Side-chain swaps in a nanobody against a bacterial DUF2442 protein

A phenylalanine on one strand of the target, a bacterial DUF2442 domain-containing protein, marked the site: in the starting model, both CDR1 and CDR2 of the nanobody gathered around it. Every structure and binding outcome here was computed, and nothing was measured.

Target sequence: MQLKVEKDKVRVLVYLKDFKVRGTLYILPNSRLSDNLSFTSKKTDFLPLTDCEILFNDGNVKKVEFVLVQIASIIMIHEDK

Starting nanobody: QVQLVETGGGLVQPGGSLRLSCTASGFLSSNTFMTWYRQAPGKQRELVAVILLGNGLPNYTDSVRGRFTISRDNTKNMVYLQMNSLKPEDTAVYYCNVWLSNSWGQGTQVTVSS

Structure prediction before any mutation:
């Protein structure tokens, strides 16, 4: 019987053309963010984030429980400490 | 590795409903997403819906939002797609998958036609 890969959580800030998304990204255990993003981009078009805040350029913030981010739209992403 | 079997497809009239089932063999982590994709002839496979197994939070592509509902029953290792208000453009083979898995099942055909 083959077990499913467990995933860890990391908080990230994702930069898009007109706004940012702060949220929880699920990654492979003990892996670097960059390695996971390279792996994910080869497998799917979207990046699921949970417990998100959408940060608009005017300073408004909207809380959203689940965001699907189109990977091709991401300008930059980093851990949010 | 988890194996997934899709069932519940069929022929239905516009405006009708179908419920698809995805049965998983093996263990599924609560920190994983289950997805439904669909592929119509001559088109790329497209995301339909996604659910985080641990808490049941769903999301949908815009073309199905408000008409389709993804849900899960972790005690039965099942994920469902309730499809209401079906349109001819929903005609496709529907696949469930564990997010980032290499394994795809054979899918289940949904045909919406009068």

Residues were numbered sequentially along each chain, with no antibody scheme. Each mutant was built on the running best, initially the starting nanobody, and compared with it.

The Leu52→Phe mutant was dropped, as it was predicted to bind the target worse. In CDR2, the leucine had rested against target Tyr26, and the phenylalanine found only the same partner. Binder Thr32 gained a hydrogen bond to target Lys7, but the larger, stiffer ring may have fitted less comfortably beside the tyrosine.

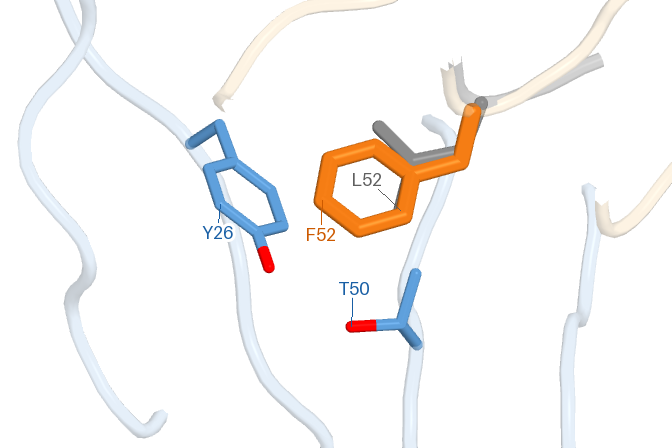
Leu52→Phe, with the old side chain in gray, the new one in orange, and target Tyr26 and Thr50 in blue. Throughout, dashed lines are the polar contacts of just the one model drawn; the discussion ignores those that don't recur across predictions.

Mutant Asn102→Val behaved in the model as a binder equivalent to the running best and was not kept. The CDR3 asparagine had hydrogen-bonded to target Lys43, which valine only grazed. That bond was apparently worth little, as is common when water can readily replace a polar partner.

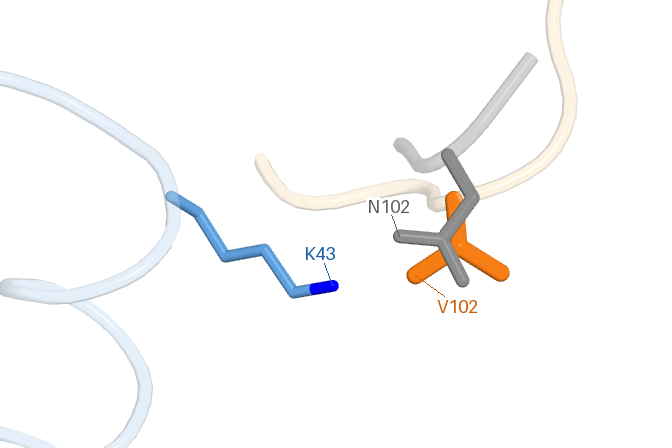
Asn102→Val beside target Lys43.

In silico, the affinity of Phe27→Leu was on par with the running best, which stayed unchanged. The CDR1 phenylalanine had leaned on target Leu3, while leucine found no consistent partner. This hydrophobic contact therefore seemed dispensable.

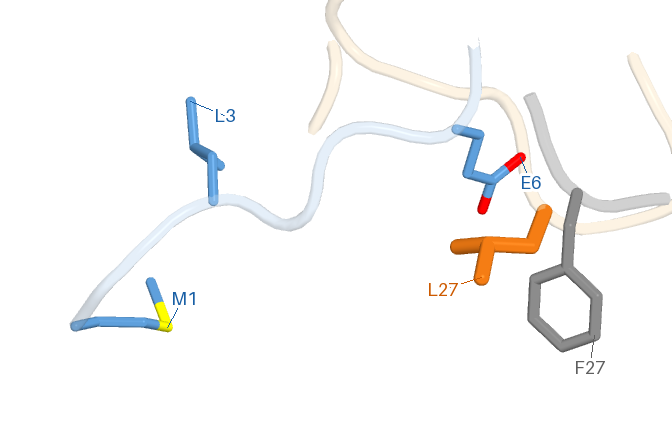
Phe27→Leu with target Met1, Leu3 and Glu6.

Leu100→Gly, within CDR3, favored predicted binding, and this mutant became the running best. Leucine had lain against target Phe39, Thr40 and Lys43, whereas glycine hardly reached Lys43. The nanobody shifted on the target: its framework Tyr37 gained a hydrogen bond to target Asp45, and its Trp99 bonded to the backbone of target Phe46 and settled against target Leu47. The bond from binder Asn102 to target Lys43 was lost. Removing the side chain, or loosening the loop's backbone, probably let neighboring residues seat better.

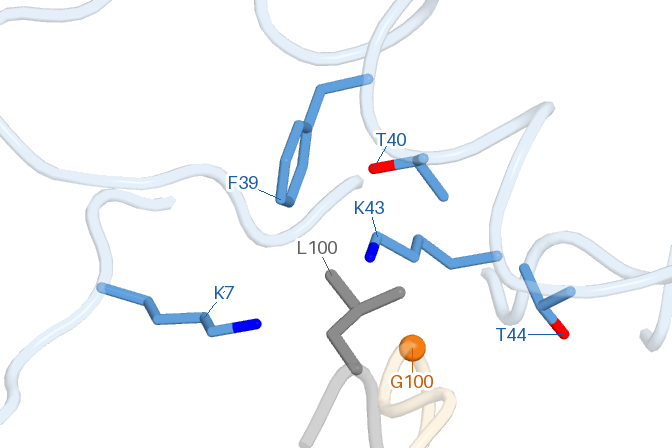
Leu100→Gly with target Phe39, Thr40, Lys43 and Thr44.

When Phe33→Tyr was introduced into CDR1, predicted binding improved greatly, and the swap was carried forward alongside Gly100. Phenylalanine had sat among target Tyr26, Pro48, Thr50 and Phe66. Tyrosine kept those partners, added target Leu25, and hydrogen-bonded to the backbone of target Thr24 and to both backbone and side chain of Thr50. The pose shifted again, with binder Asn31 now touching and hydrogen-bonding to target Asp8, and binder Thr61 meeting target Phe46. The added hydroxyl plausibly anchored an already well-packed ring to polar groups on the target's strands.

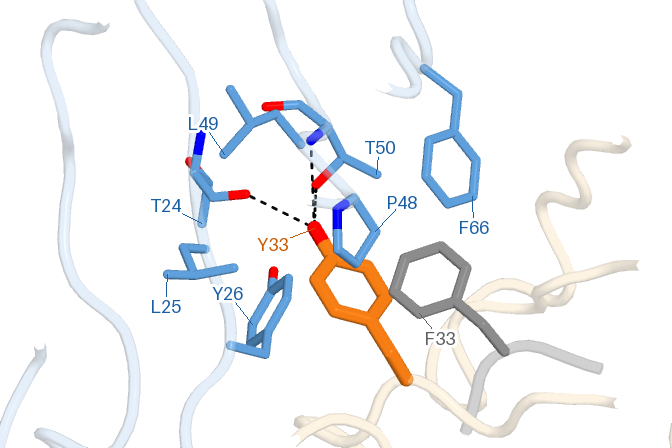
Phe33→Tyr among target Thr24, Leu25, Tyr26, Pro48, Thr50 and Phe66.

Asn31→Tyr against the running best gave a large predicted advantage to the running best. Tyrosine at this CDR1 position still touched target Tyr26, but gave up the asparagine's packing and hydrogen bond with target Asp8. Binder Tyr33 also lost its bond to the backbone of target Thr50, and binder Tyr37 its packing against target Asp45. A bulky ring in place of a small amide seemed to disturb the interface well beyond its own position.

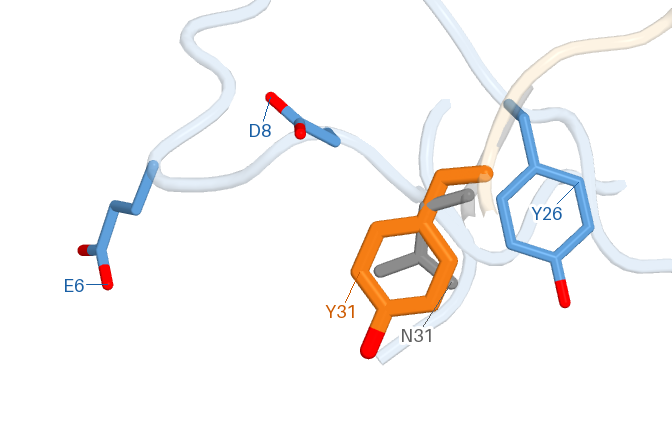
Asn31→Tyr near target Glu6, Asp8 and Tyr26.

The Val50→Thr mutant was set aside, with weaker predicted binding. Both CDR2 side chains met target Phe66. Binder Tyr33 gained a bond to the backbone of target Pro48, while binder Leu47 lost touch with target Leu68. Since threonine has nearly the shape of valine, the likely cost was placing a hydroxyl against a nonpolar patch.

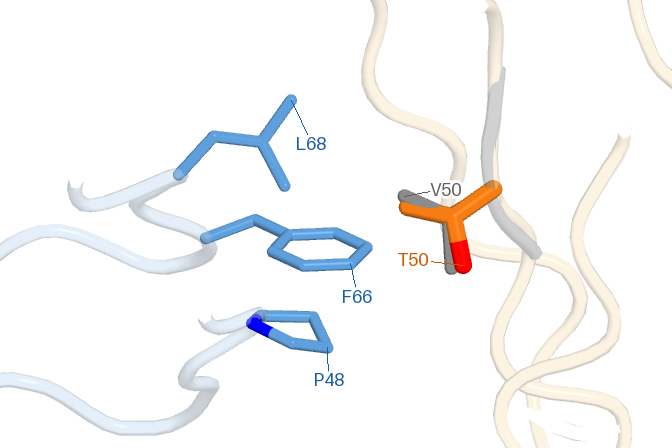
Val50→Thr with target Pro48, Phe66 and Leu68.

Mutant Pro58→Trp behaved as a severely compromised binder in the model. Proline and tryptophan alike only brushed target Phe66, and binder Tyr33 gained a bond to the backbone of target Pro48, so the contacts did not explain the decline. Proline restricts the backbone and may have helped CDR2 hold its shape.

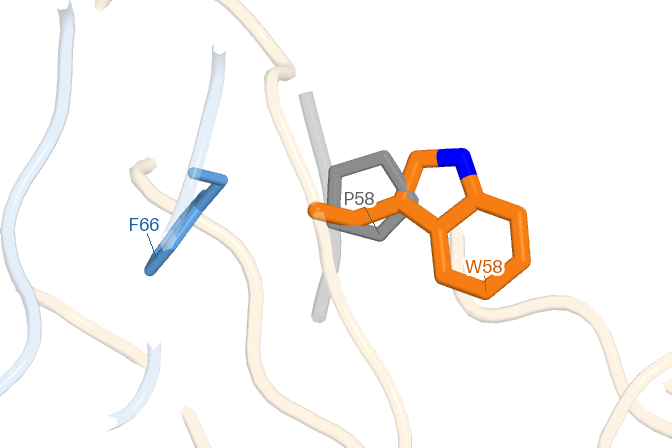
Pro58→Trp beside target Phe66.

The computed affinity of Val50→Met declined steeply relative to the running best. Where valine had met only target Phe66, methionine also reached target Pro48 and Leu68. However, binder Tyr33 lost its contact with target Leu25 and its hydrogen bonds to target Thr50. The longer side chain appeared to gain its extra packing by dislodging a more valuable neighbor.

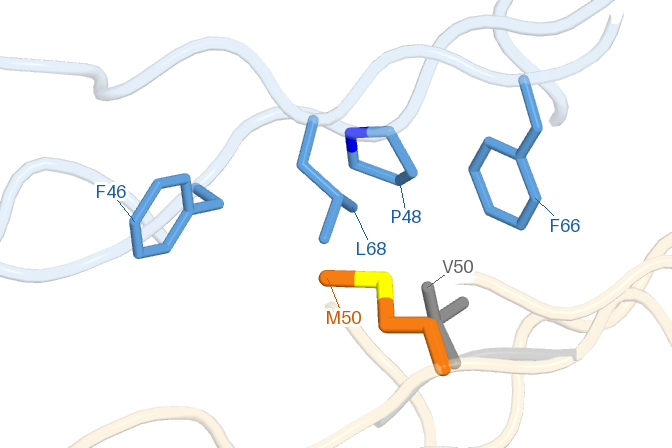
Val50→Met among target Phe46, Pro48, Phe66 and Leu68.

Tyr33→Val, within CDR1, strongly disfavored predicted binding. The mutant could not be placed on the target with confidence, so no new contacts could be read. A short, branched side chain presumably could neither fill the space between target Tyr26, Pro48 and Phe66 nor replace the bonds to target Thr24 and Thr50.

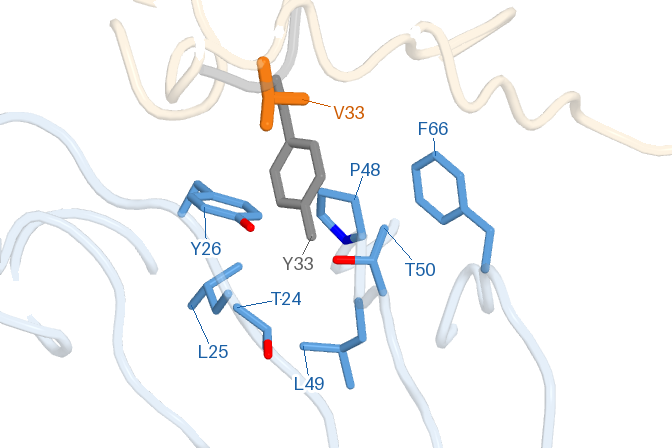
Tyr33→Val laid onto the earlier design's pose, with target Thr24, Tyr26, Pro48, Thr50 and Phe66.

With Tyr33→Glu introduced, modelled binding weakened sharply, and no reliable arrangement of the complex emerged. Glutamate can accept hydrogen bonds, but it lacks the flat face that tyrosine had presented to target Tyr26, Pro48 and Phe66. Burying a charge among those residues would probably have been costly as well.

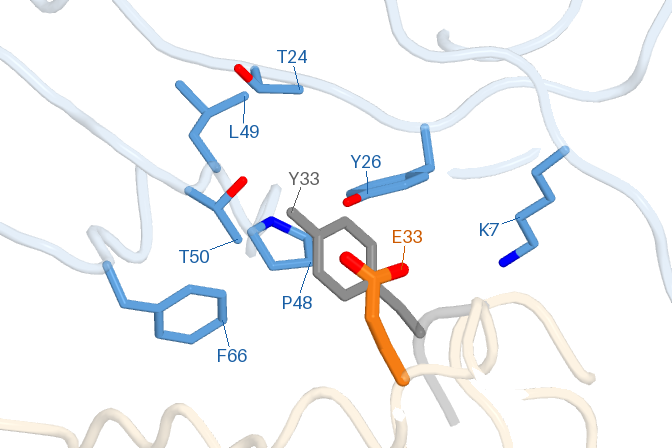
Tyr33→Glu with target Lys7, Thr24, Tyr26, Pro48, Thr50 and Phe66.

Between Gly100→Glu and the running best, the predicted advantage lay heavily with the running best. In the current pose, glycine only skimmed target Leu28 and Asn36, whereas glutamate pressed against target Leu28 and Phe39. Binder Tyr33 traded its bonds to the target backbone at Thr24 and Thr50 for a bond at Pro48, and binder Asn31 lost its bond to target Asp8. Restoring bulk to this part of CDR3 may have levered CDR1 out of position.

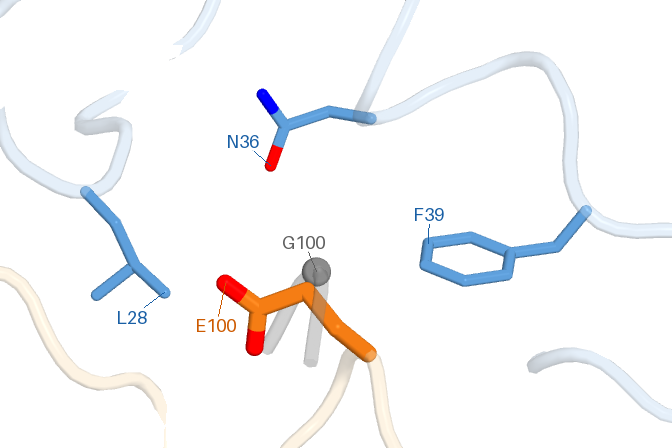
Gly100→Glu near target Leu28, Asn36 and Phe39.

The Pro58→Tyr mutant was discarded, being predicted to bind worse. Like proline, tyrosine scarcely touched target Phe66, and the changes appeared in CDR1. Binder Asn31 left target Asp8 for the backbone of target Ile27, while binder Tyr33 lost its bond to the target backbone at Thr24 and gained bonds at Tyr26 and Pro48. Together with the tryptophan result, this suggested an indirect, structural role for the proline.

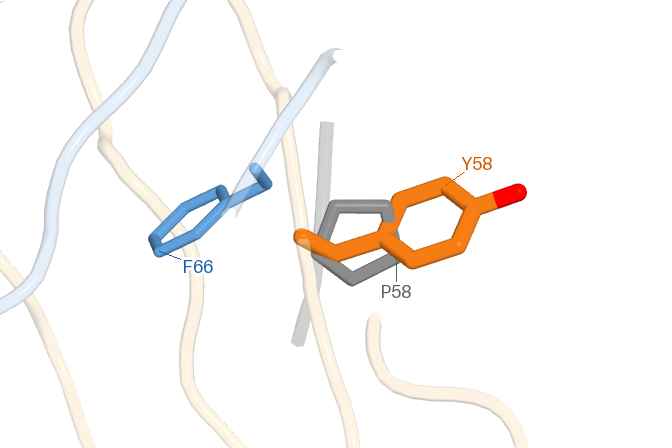
Pro58→Tyr beside target Phe66.

Mutant Ser101→Asn was modelled as roughly equivalent to the running best and was not carried forward. Either side chain made only glancing contact with target Leu28. This CDR3 position seemed peripheral enough to accept one small polar residue for another.

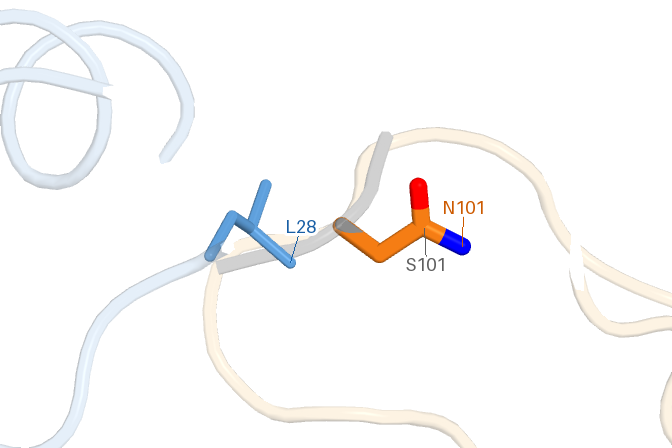
Ser101→Asn beside target Leu28.

In silico, Leu57→Asn about matched the affinity of the running best, so leucine stayed. It had packed against target Glu65 and Phe66, and asparagine barely reached either. This piece of CDR2 packing apparently contributed little, even though it involved the site's much-contacted phenylalanine.

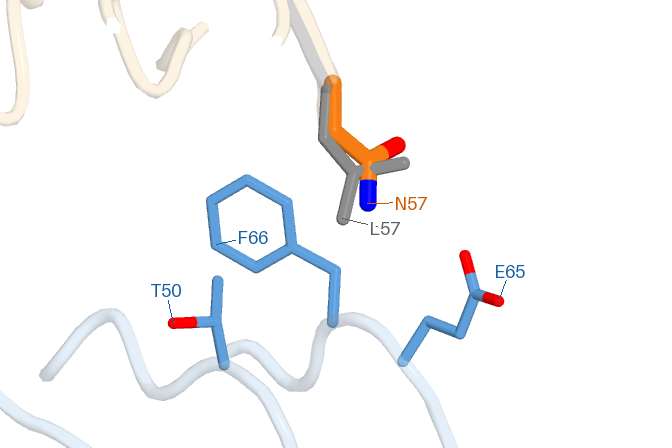
Leu57→Asn with target Thr50, Glu65 and Phe66.

Asn59→Asp, within CDR2, weighed heavily against predicted binding. Asparagine had hydrogen-bonded to the backbone of target Phe66 and rested against target Phe66 and Leu68, while the mutant yielded no trustworthy pose. Aspartate is almost the same shape, but it is charged and its side chain cannot donate a hydrogen bond. Losing a donor to the backbone, or setting a charge on a hydrophobic surface, could have accounted for the result.

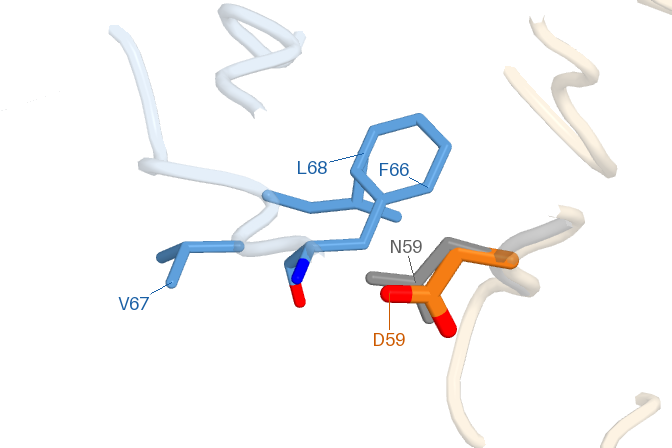
Asn59→Asp laid onto the earlier design's pose, with target Phe66, Val67 and Leu68.

When Tyr33→Gln was introduced, expected binding became much weaker. Glutamine kept contact with target Tyr26 and Pro48, but lost Leu25, Phe66 and the hydrogen bonds to Thr24 and Thr50. Binder Asn31 also lost its bond to target Asp8. A flexible polar side chain seemingly could not stand in for a hydroxyl held out on a rigid ring.

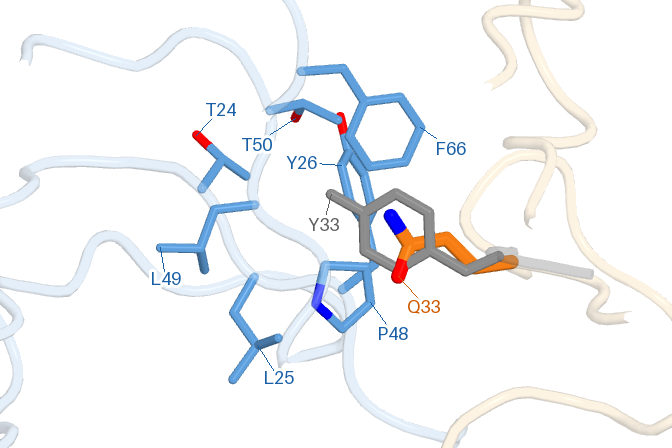
Tyr33→Gln among target Thr24, Leu25, Tyr26, Pro48, Thr50 and Phe66.

Tyr33→Leu against the running best ended in a wide predicted advantage for the running best. The mutant's position on the target was too uncertain to assign contacts. Leucine offered hydrophobic bulk, but probably lacked the reach and flat shape for this spot, and it had no hydroxyl for target Thr24 and Thr50.

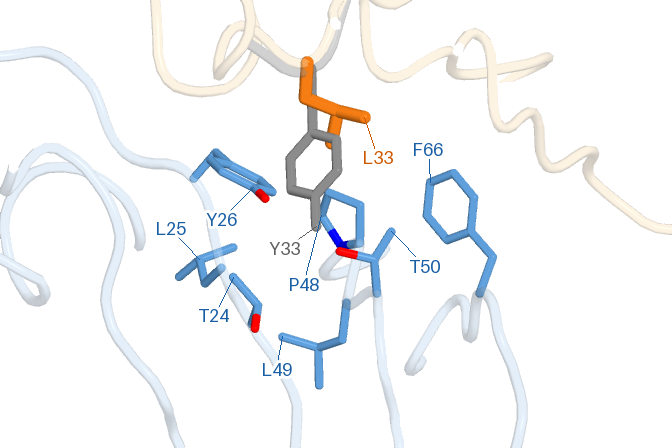
Tyr33→Leu laid onto the earlier design's pose, with target Thr24, Tyr26, Pro48, Thr50 and Phe66.

The Gly100→Asp mutant was dropped for weaker predicted binding. Aspartate packed against target Leu28 and Asn36, which glycine had only grazed, and bonded to the Leu28 backbone. Binder Tyr33 gained a bond to the backbone of target Pro48, but binder Trp99 lost its contact with target Asn36. Since leucine, glutamate and aspartate all fared worse than glycine, space or backbone freedom seemed a likelier explanation than charge alone.

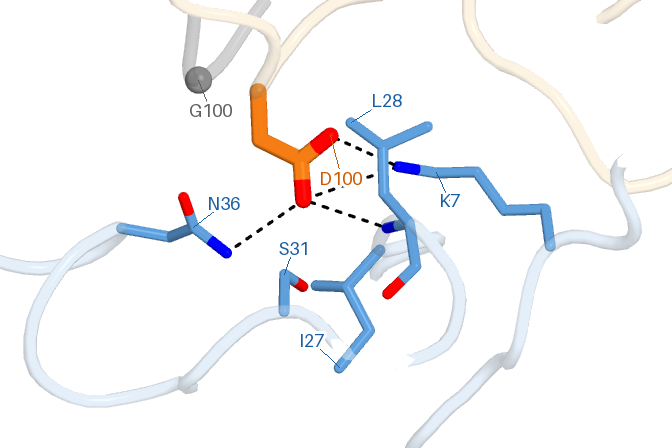
Gly100→Asp with target Ile27, Leu28, Ser31 and Asn36.

The best design overall was Phe33→Tyr/Leu100→Gly. It was predicted to bind far better than the starting nanobody, and its interface was modelled with confidence.

Final nanobody: QVQLVETGGGLVQPGGSLRLSCTASGFLSSNTYMTWYRQAPGKQRELVAVILLGNGLPNYTDSVRGRFTISRDNTKNMVYLQMNSLKPEDTAVYYCNVWGSNSWGQGTQVTVSS

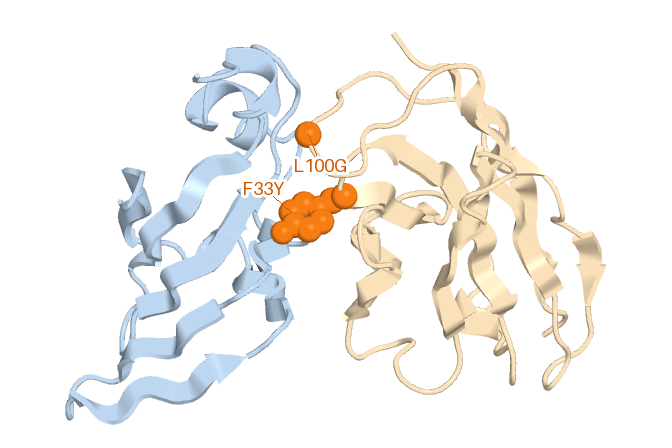
The whole final complex, with the target in pale blue, the binder in pale orange, and the Phe33→Tyr/Leu100→Gly positions as orange spheres.

The predictions favored a binder built around tyrosine at position 33, with its ring among target Leu25, Tyr26, Pro48 and Phe66 and hydrogen bonds to target Thr24 and Thr50. Every other residue tried there fell far short. Around it, they favored a small amide at 31 facing target Asp8, a neutral amide at 59 for the backbone of target Phe66, a compact nonpolar valine at 50, and leucine over phenylalanine at 52. Proline was preferred at 58 and glycine at 100, although neither made much contact. With that glycine in place, binder Trp99 bonded to the backbone of target Phe46 and binder Tyr37 to target Asp45, though neither binder residue was itself swapped.

Binder positions 27, 57, 101 and 102 tolerated the swaps tried. The changes to avoid, by these predictions, were large rings at 31, 52 and 58, extra length or polarity at 50, a negative charge at 33 or 59, and added bulk at 100. Extra contacts at a swapped position did not improve modelled binding when they came at the expense of those made by binder Tyr33 or Trp99.